Researcher: How does a nanobody grip a surface where acidic side chains, costly to strip of water, lie among hydrophobic patches and exposed strand backbone? The target is a septum formation family protein from Demequina.

Target sequence: MRARILAPIALLGFVTTSLTGCSTIQGILEGPVLQDFEVGQCLDTDGVVSGDATQTGTIPVVDCTEAHDAEVYYVSETTDTEFDEDALYDEVKQACDDEFEDYVGVAYVDSSIYISTMFPTQDSWDVDDRQLVCLLTVDEDVTQSFAGSGL

Starting nanobody: QVQLQESGGGLVQAGESLRLSCAASGGKSKIQGMGWFRQAPGKEREFVASINRIFGSTYAMDFVKGRFTISRDNSKNTLYLQMNSLKPEDTAVYYCAAGPSLPFSSNLEYYEYWGQGTQVTVSS

Modelled complex:
């Protein structure tokens, strides 16, 4: 079981490290924990436990033969130097639309699989998140990869 | 087959609180982001707050921060808006909205699915 330890940032004295003998407190002066994605990773998106104020979740990466509901099919980094939410969305959406058929084996209109996009928020951008990610998503858990599946 | 059903609207006095709910049914792959919008008479629909289904991160407009809190029940796929210290200017139809994008924006085009709305009326 991996312990989540955020890198120390100028945390206020209210960071309750003495109170965390039983728990870790994150997020007061830090943005979300960044996760690097790789094409072909299968994800259990229901396995994330996020507090309303902390933004500290990590999506479990699982073996594609285990139950999962998402799969990474595209990853890039934006070269933009300024945060612009609409520009980031347009960039990743175009990439997700363009890459879907090659990964899955059928056009999106003929597929039962859905596209979800991930791109930086202002908060994650401020801690150097530049990732653009495309996910295949399904409503019910599967135990297989969608690469070349034609589904 | 996505259905969004708002509830909890009504008539309240200024300074009172109200809690809106939005129950989502259908596929989670289509509702990765959820949010609240509102439309007052004679005004454009405006963004209030949103939440990311996967990470639970939230974003809210400054004009409601400190008074409105968005939250989600992870087990029920239900979105909430707790509205405290209500003012007559908060009178509007409140809409639940959802879409497949992560994260969310005040931009209406990111939201593919919409509820029918619930009326909130705040009298002085």
């Amino acid at each position: 079981m991996r312990a989540r330890i955020l890198a120390p940032i100028a945390l206020l004295g209210f960071v309750t490290t003495s109170l965390t003998g039983c728990s870790t407190i994150q997020g007061i002066l830090e943005g979300p924990v960044l996760q690097d994605f790789e094409v072909g990773q299968c994800l259990d998106t229901d396995g994330v436990v996020s507090g309303d104020a902390t933004q500290t979740g990590t999506i479990p990466v699982v073996d594609c033969t285990e139950a999962h509901d998402a799969e990474v099919y595209y990853v890039s980094e934006t070269t933009d130097t300024e945060f612009d939410e609409d520009a980031l969305y347009d960039e990743v959406k175009q990439a997700c639309d363009d890459e879907f058929e090659d990964y899955v084996g059928v056009a999106y209109v003929d597929s039962s699989i859905y596209i979800s996009t991930m791109f930086p928020t202002q908060d994650s951008w401020d801690v150097d998140d530049r990732q653009l990610v495309c996910l295949l998503t399904v409503d019910e858990d599967v135990t297989q990869s969608f690469a070349g599946s034609g589904l | 087959q996505v259905q969004l059903q708002e509830s909890g609207g009504g008539l309240v006095q200024a300074g009172e609180s109200l809690r809106l709910s939005c129950a989502a049914s259908g596929g989670k792959s289509k509702i990765q982001g959820m949010g609240w919008f509102r439309q007052a008479p004679g005004k454009e629909r405006e963004f209030v707050a949103s939440i990311n289904r996967i990470f639970g991160s939230t974003y809210a407009m400054d004009f409601v921060k400190g008074r409105f809190t968005i939250s989600r029940d992870n087990s029920k796929n239900t979105l909430y808006l707790q509205m405290n210290s209500l003012k007559p200017e908060d009178t509007a139809v409140y809409y639940c909205a959802a879409g497949p994008s992560l994260p969310f924006s005040s931009n209406l085009e990111y939201y593919e699915y919409w509820g029918q709305g619930t009326q909130v009326t705040v009298s002085s």

Modeller: It has to replace that water with polar partners while fitting the greasy patches. All structures and outcomes here are computed predictions, not assay results. Numbering is sequential along each chain, without an antibody scheme, and residues are the nanobody's unless marked as the target's.

Researcher: Will R53K/P100I let the binder engage the target more strongly?

Modeller: No, far less strongly, by prediction. In the starting design, CDR2's R53 hydrogen-bonds to target T45 and pairs with target D46, while the backbone of CDR3's P100 bonds to target S116. The mutant has no reliable pose. Arginine's reach or proline's rigidity may matter.

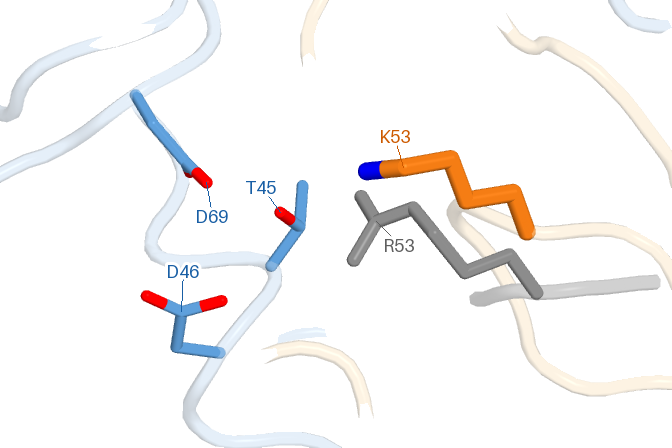
R53K is shown near target T45, D46 and D69, with the old side chain gray, the new one orange and target residues blue. The close-ups each come from a single predicted structure, whose polar contacts are dashed; a bond that most other predictions lack is treated as absent in the text.

Researcher: Should F104Y be considered a gain-of-binding mutant?

Modeller: No, predicted binding is about neutral. Either CDR3 ring only grazes target E85, so the hydroxyl seems to add little. The starting design remains the current lead.

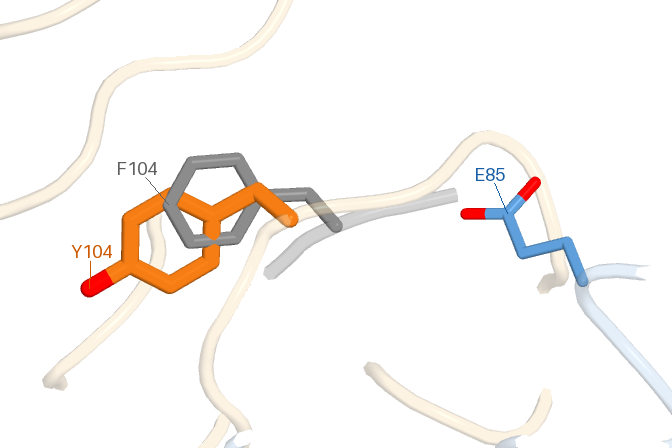
F104Y is shown beside target E85.

Researcher: What is the net effect of K30L/P103T?

Modeller: A predicted net gain, making this the current lead. In CDR1, L30 gives up lysine's hydrogen bond to target Y114 but still rests against it. In CDR3, T103 keeps contact with target F119 and adds a hydrogen bond to its backbone, which proline cannot donate. Either mutation could be responsible.

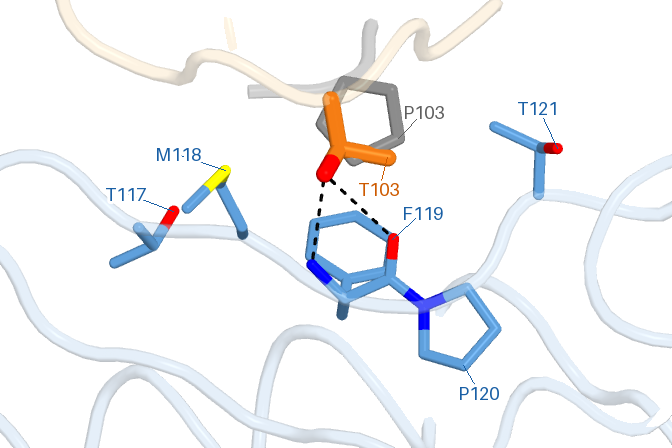
P103T is shown along target T117 through T121.

Researcher: Is binding gained or reduced with G27Y/S29Q/F55W?

Modeller: Greatly reduced, in the model. Y27 reaches target Y114 and W55 reaches target M118, but W55 leaves target V48, and CDR1's Q29 lacks serine's hydrogen bond to target T137. The added bulk may not repay the lost fit.

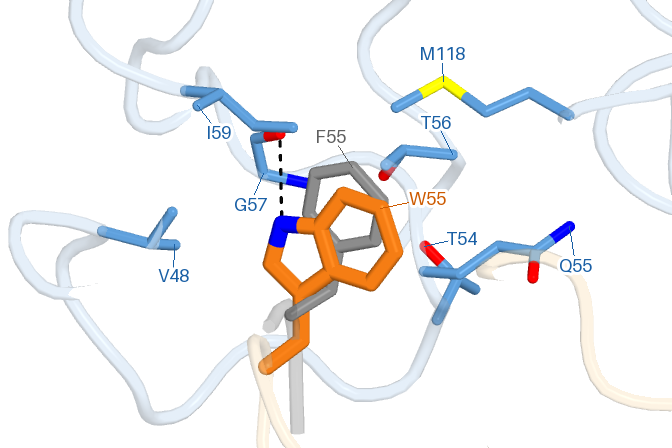
F55W is shown among target V48, G57, I59 and M118.

Researcher: Will S29M/S57T/S101L strengthen engagement?

Modeller: No, it is predicted to be far weaker, with no dependable pose. Methionine cannot reproduce S29's hydroxyl bonds to target T137 and D139, nor leucine S101's bond to target T117. Those losses seem likelier causes than changing S57, which only skims the target.

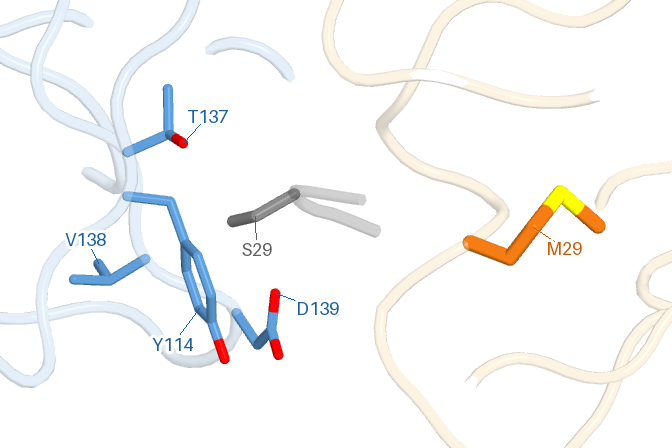
S29M is laid onto the earlier design's pose near target Y114, T137 and D139.

Researcher: Does S29R/Q32S/Y110L count as a gain-of-binding mutant?

Modeller: No, it loses predicted binding. S32 gains a hydrogen bond to target S116, but R29 drops serine's bonds and L110 drops tyrosine's bonds to target E85 and D86. The pose shifts, and K28 loses its salt bridges to target D46 and D69.

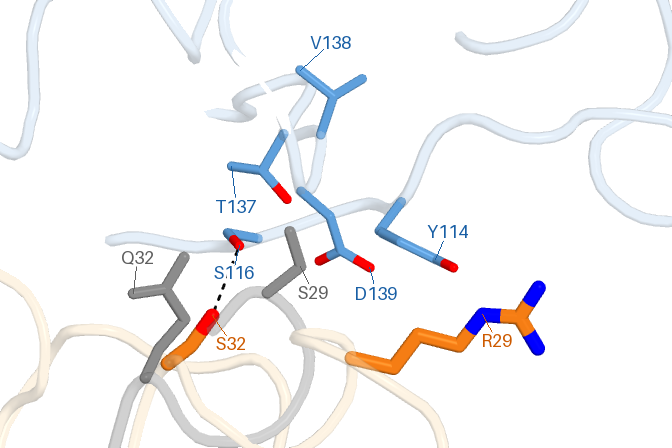
S29R/Q32S is shown with target Y114, S116, T137 and D139.

Researcher: What is the net effect of S29Q alone?

Modeller: A computed net loss. Glutamine lies against target Y114, T137, V138 and D139, yet makes none of serine's hydrogen bonds. This isolated mutation suggests that a short, well-placed hydroxyl is worth more here than broader contact.

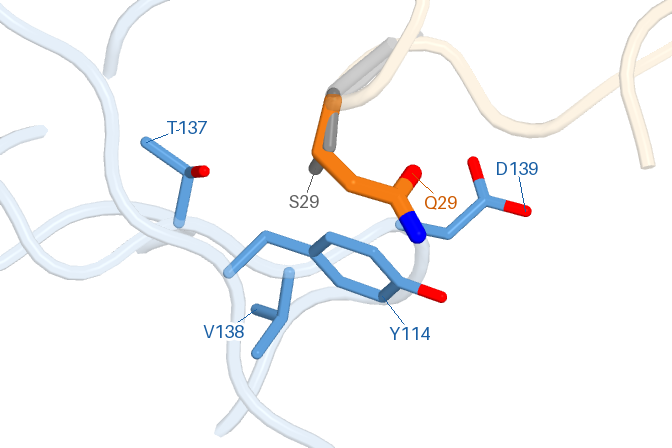
S29Q is shown with target Y114, T137, V138 and D139.

Researcher: Is binding gained or reduced with S29R/F55L/S106T?

Modeller: Sharply reduced, by prediction. The mutant removes S29's hydroxyl and the F55 ring that covers target V48 and I59, whereas S106 has little contact to lose. No convincing pose emerges, so the new contacts are unknown.

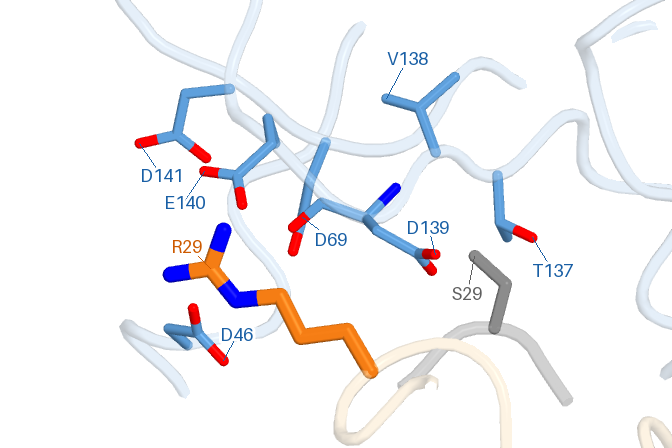
S29R is overlaid on the earlier design's pose near target D69, T137 and D139.

Researcher: Will S29R/L102K/F104L make the binder hold more strongly?

Modeller: No, the expected hold is far weaker, and the pose is uncertain. F104 is peripheral, but L102 sits against target S116 and M118. Burying a lysine charge there could compound the loss of S29's bonds.

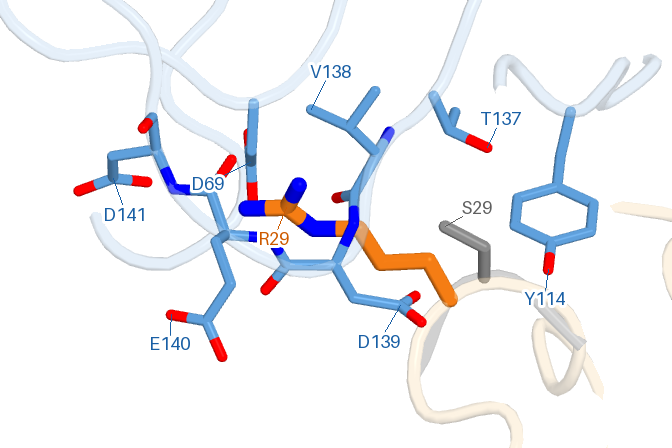
S29R is placed on the earlier design's pose near target Y114, T137 and D139.

Researcher: Should K28I/I54H/F55S be considered a gain-of-binding mutant?

Modeller: No, it loses heavily in predicted binding and cannot be placed reliably. It removes the K28 charge that pairs with target D46 and D69, and puts polar groups where I54 and F55 cover target V48 and I59. Either disruption could hurt.

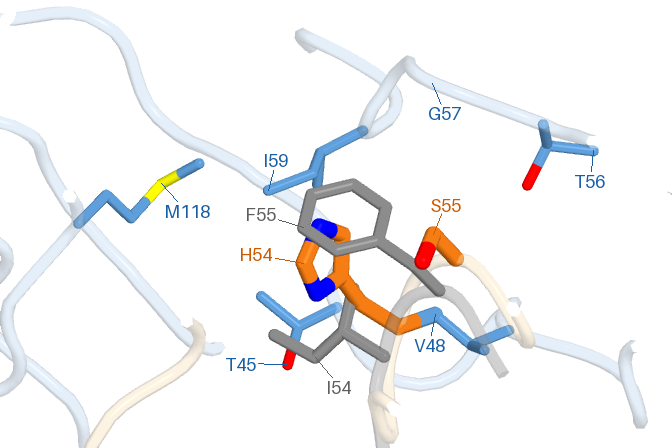
I54H/F55S is shown with target T45, V48 and I59.

Researcher: What is the net effect of giving the current lead Y110H?

Modeller: A net gain in modelled binding, so it is carried forward. The smaller CDR3 ring rests against target D86 and Y89 without tyrosine's hydrogen bonds, and S106 replaces S105 in bonding to target E85. These contacts do not clearly explain the gain.

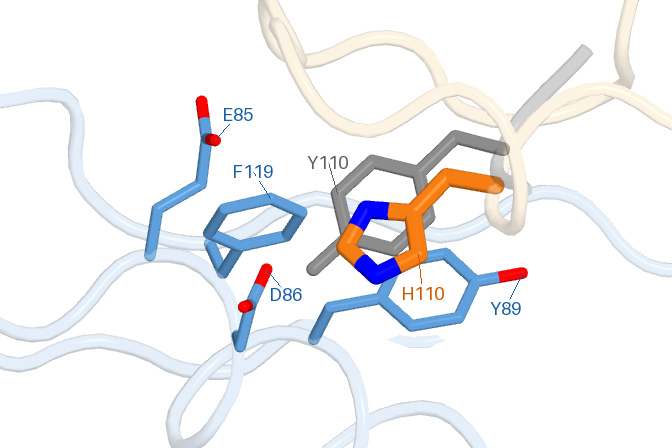
Y110H is shown with target E85, D86, Y89 and F119.

Researcher: Is binding gained or reduced with S29M/I54W?

Modeller: Greatly reduced, in the prediction. M29 makes no lasting contact, and W54 trades target V48 for target L135. P100 and S101 also lose their bonds to target S116 and T117, suggesting that the disturbance spreads to CDR3.

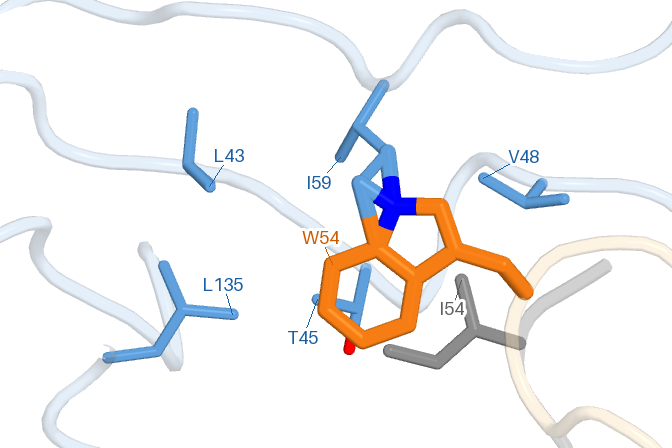
I54W is shown among target T45, V48, I59 and L135.

Researcher: Will F55V/T58S/L102W let the binder engage more strongly?

Modeller: No, about as strongly, as modelled. W102 spreads beyond leucine's footprint onto target L43, I59 and L135, while V55 gives up phenylalanine's contacts and S58 stays clear of the target. A gain and a loss may cancel. The current lead stands.

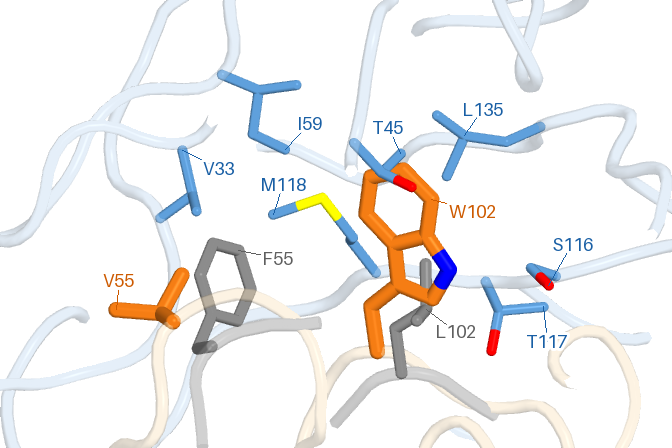
L102W/F55V is shown with target I59, S116, M118 and L135.

Researcher: Is S105T/S106E a gain-of-binding mutant?

Modeller: No, it is predicted to be neutral and is not kept. In CDR3, T105 gains a hydrogen bond to target E85, while E106 retains only the backbone bond to it. One side-chain bond apparently substitutes for another.

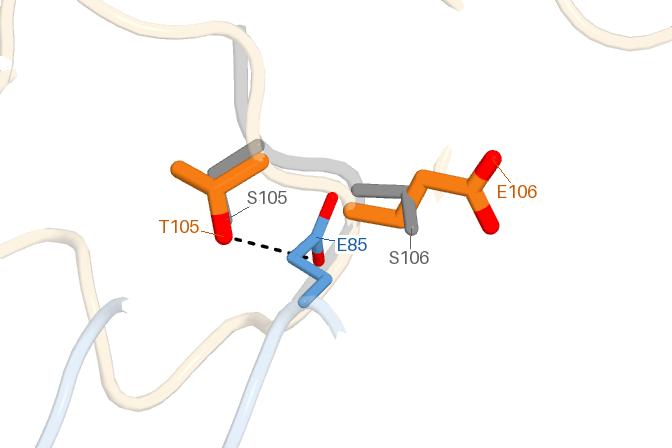
S105T/S106E is shown beside target E85.

Researcher: What is the net effect of N52L/I54V/N107S?

Modeller: A predicted net gain, and it becomes the current lead. Position 52 has no stable contact either way, V54 keeps only target I59 among isoleucine's partners, and S107 bonds to target D86 as asparagine does. The benefit may be indirect, since S29 and S101 gain bonds to the target's backbone.

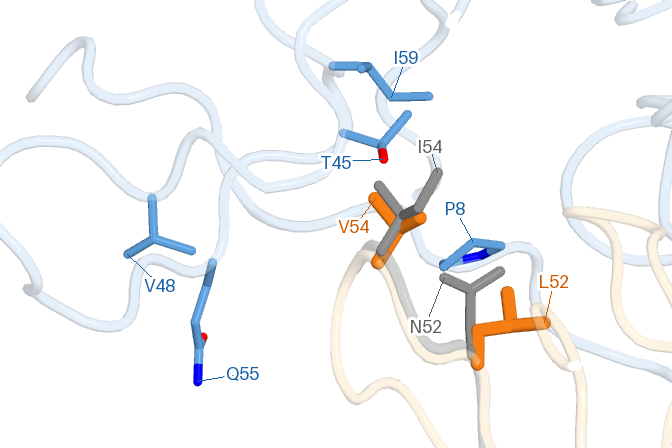
N52L/I54V is shown with target T45, V48 and I59.

Researcher: Is binding gained or reduced with S57T/L102F/F104I?

Modeller: Gained, by prediction, so this is now the current lead. F102 keeps the backbone pairing with target T117 and the contacts with target M118 and L135, adding target T45, S116 and T137. F55 also gains a backbone bond to target V48. T57 and I104 hardly engage, so the new ring is a plausible cause, though not an isolated one.

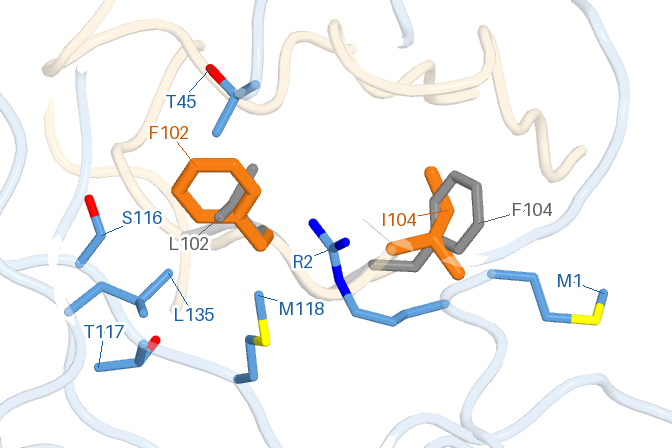
L102F/F104I is shown with target T45, S116, M118 and L135.

Researcher: Will T57Q/F102H/E109R make engagement stronger?

Modeller: No, computed binding is about the same, so the current lead stays. R109 turns likely repulsion from target D86 and D90 into salt bridges, and Q57 stays out of contact. H102 bonds to target S116 but loses target T45 and T137, and F55's backbone bond disappears. These effects may offset each other.

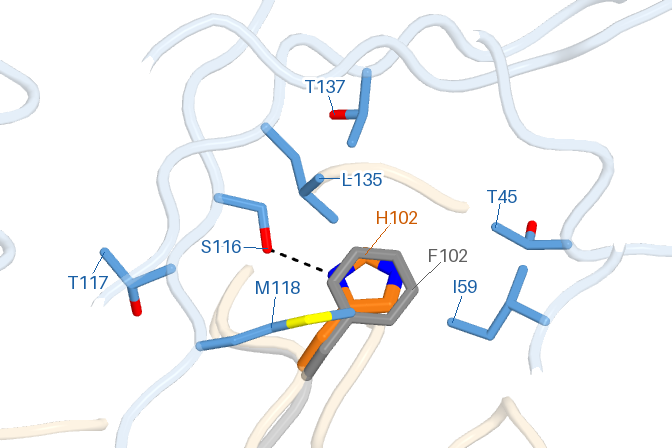
F102H is shown with target T45, S116, M118, L135 and T137.

Researcher: Which design is best overall?

Modeller: The one carrying K30L/N52L/I54V/S57T/L102F/P103T/F104I/N107S/Y110H. It is predicted to bind far better than the start, with a confidently modelled interface.

Final sequence: QVQLQESGGGLVQAGESLRLSCAASGGKSLIQGMGWFRQAPGKEREFVASILRVFGTTYAMDFVKGRFTISRDNSKNTLYLQMNSLKPEDTAVYYCAAGPSFTISSSLEHYEYWGQGTQVTVSS

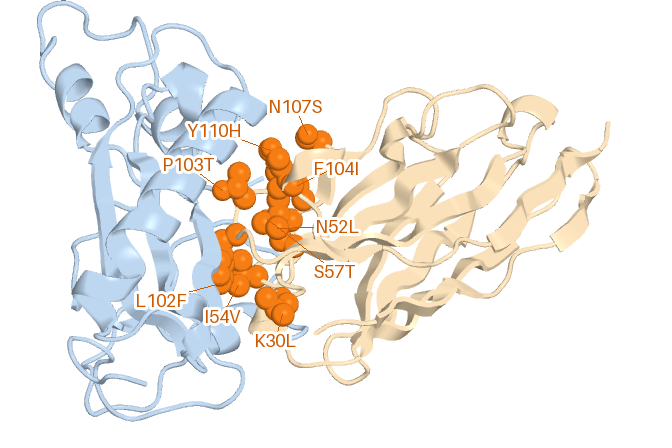
The whole final complex is shown with the target pale blue, the binder pale orange and side chains that differ from the start as orange spheres.

Researcher: What does this target want from a binder?

Modeller: The predictions favor positive charges at 28 and 53, facing target D46 and D69, and serine at 29, bonding to target T137 and D139. They favor hydrophobic cover from L30 on target Y114, and from a compact residue at 54 and phenylalanine at 55 around target V48 and I59.

In CDR3, they favor P100, S101, F102 and T103 hydrogen-bonding along target S116 through F119, with a large uncharged side chain at 102 over target M118 and L135. Small polar residues at 105 and 107 and histidine at 110 suit target E85, D86 and Y89.

They argue most consistently against enlarging S29: every mutant that does so fares worse, although only S29Q is isolated. Lysine at 102, bulky rings at 54, and removing K28, R53 or S101 also look risky, on evidence from combined mutations. Extra contact or a new salt bridge does not guarantee better predicted binding when existing interactions are given up.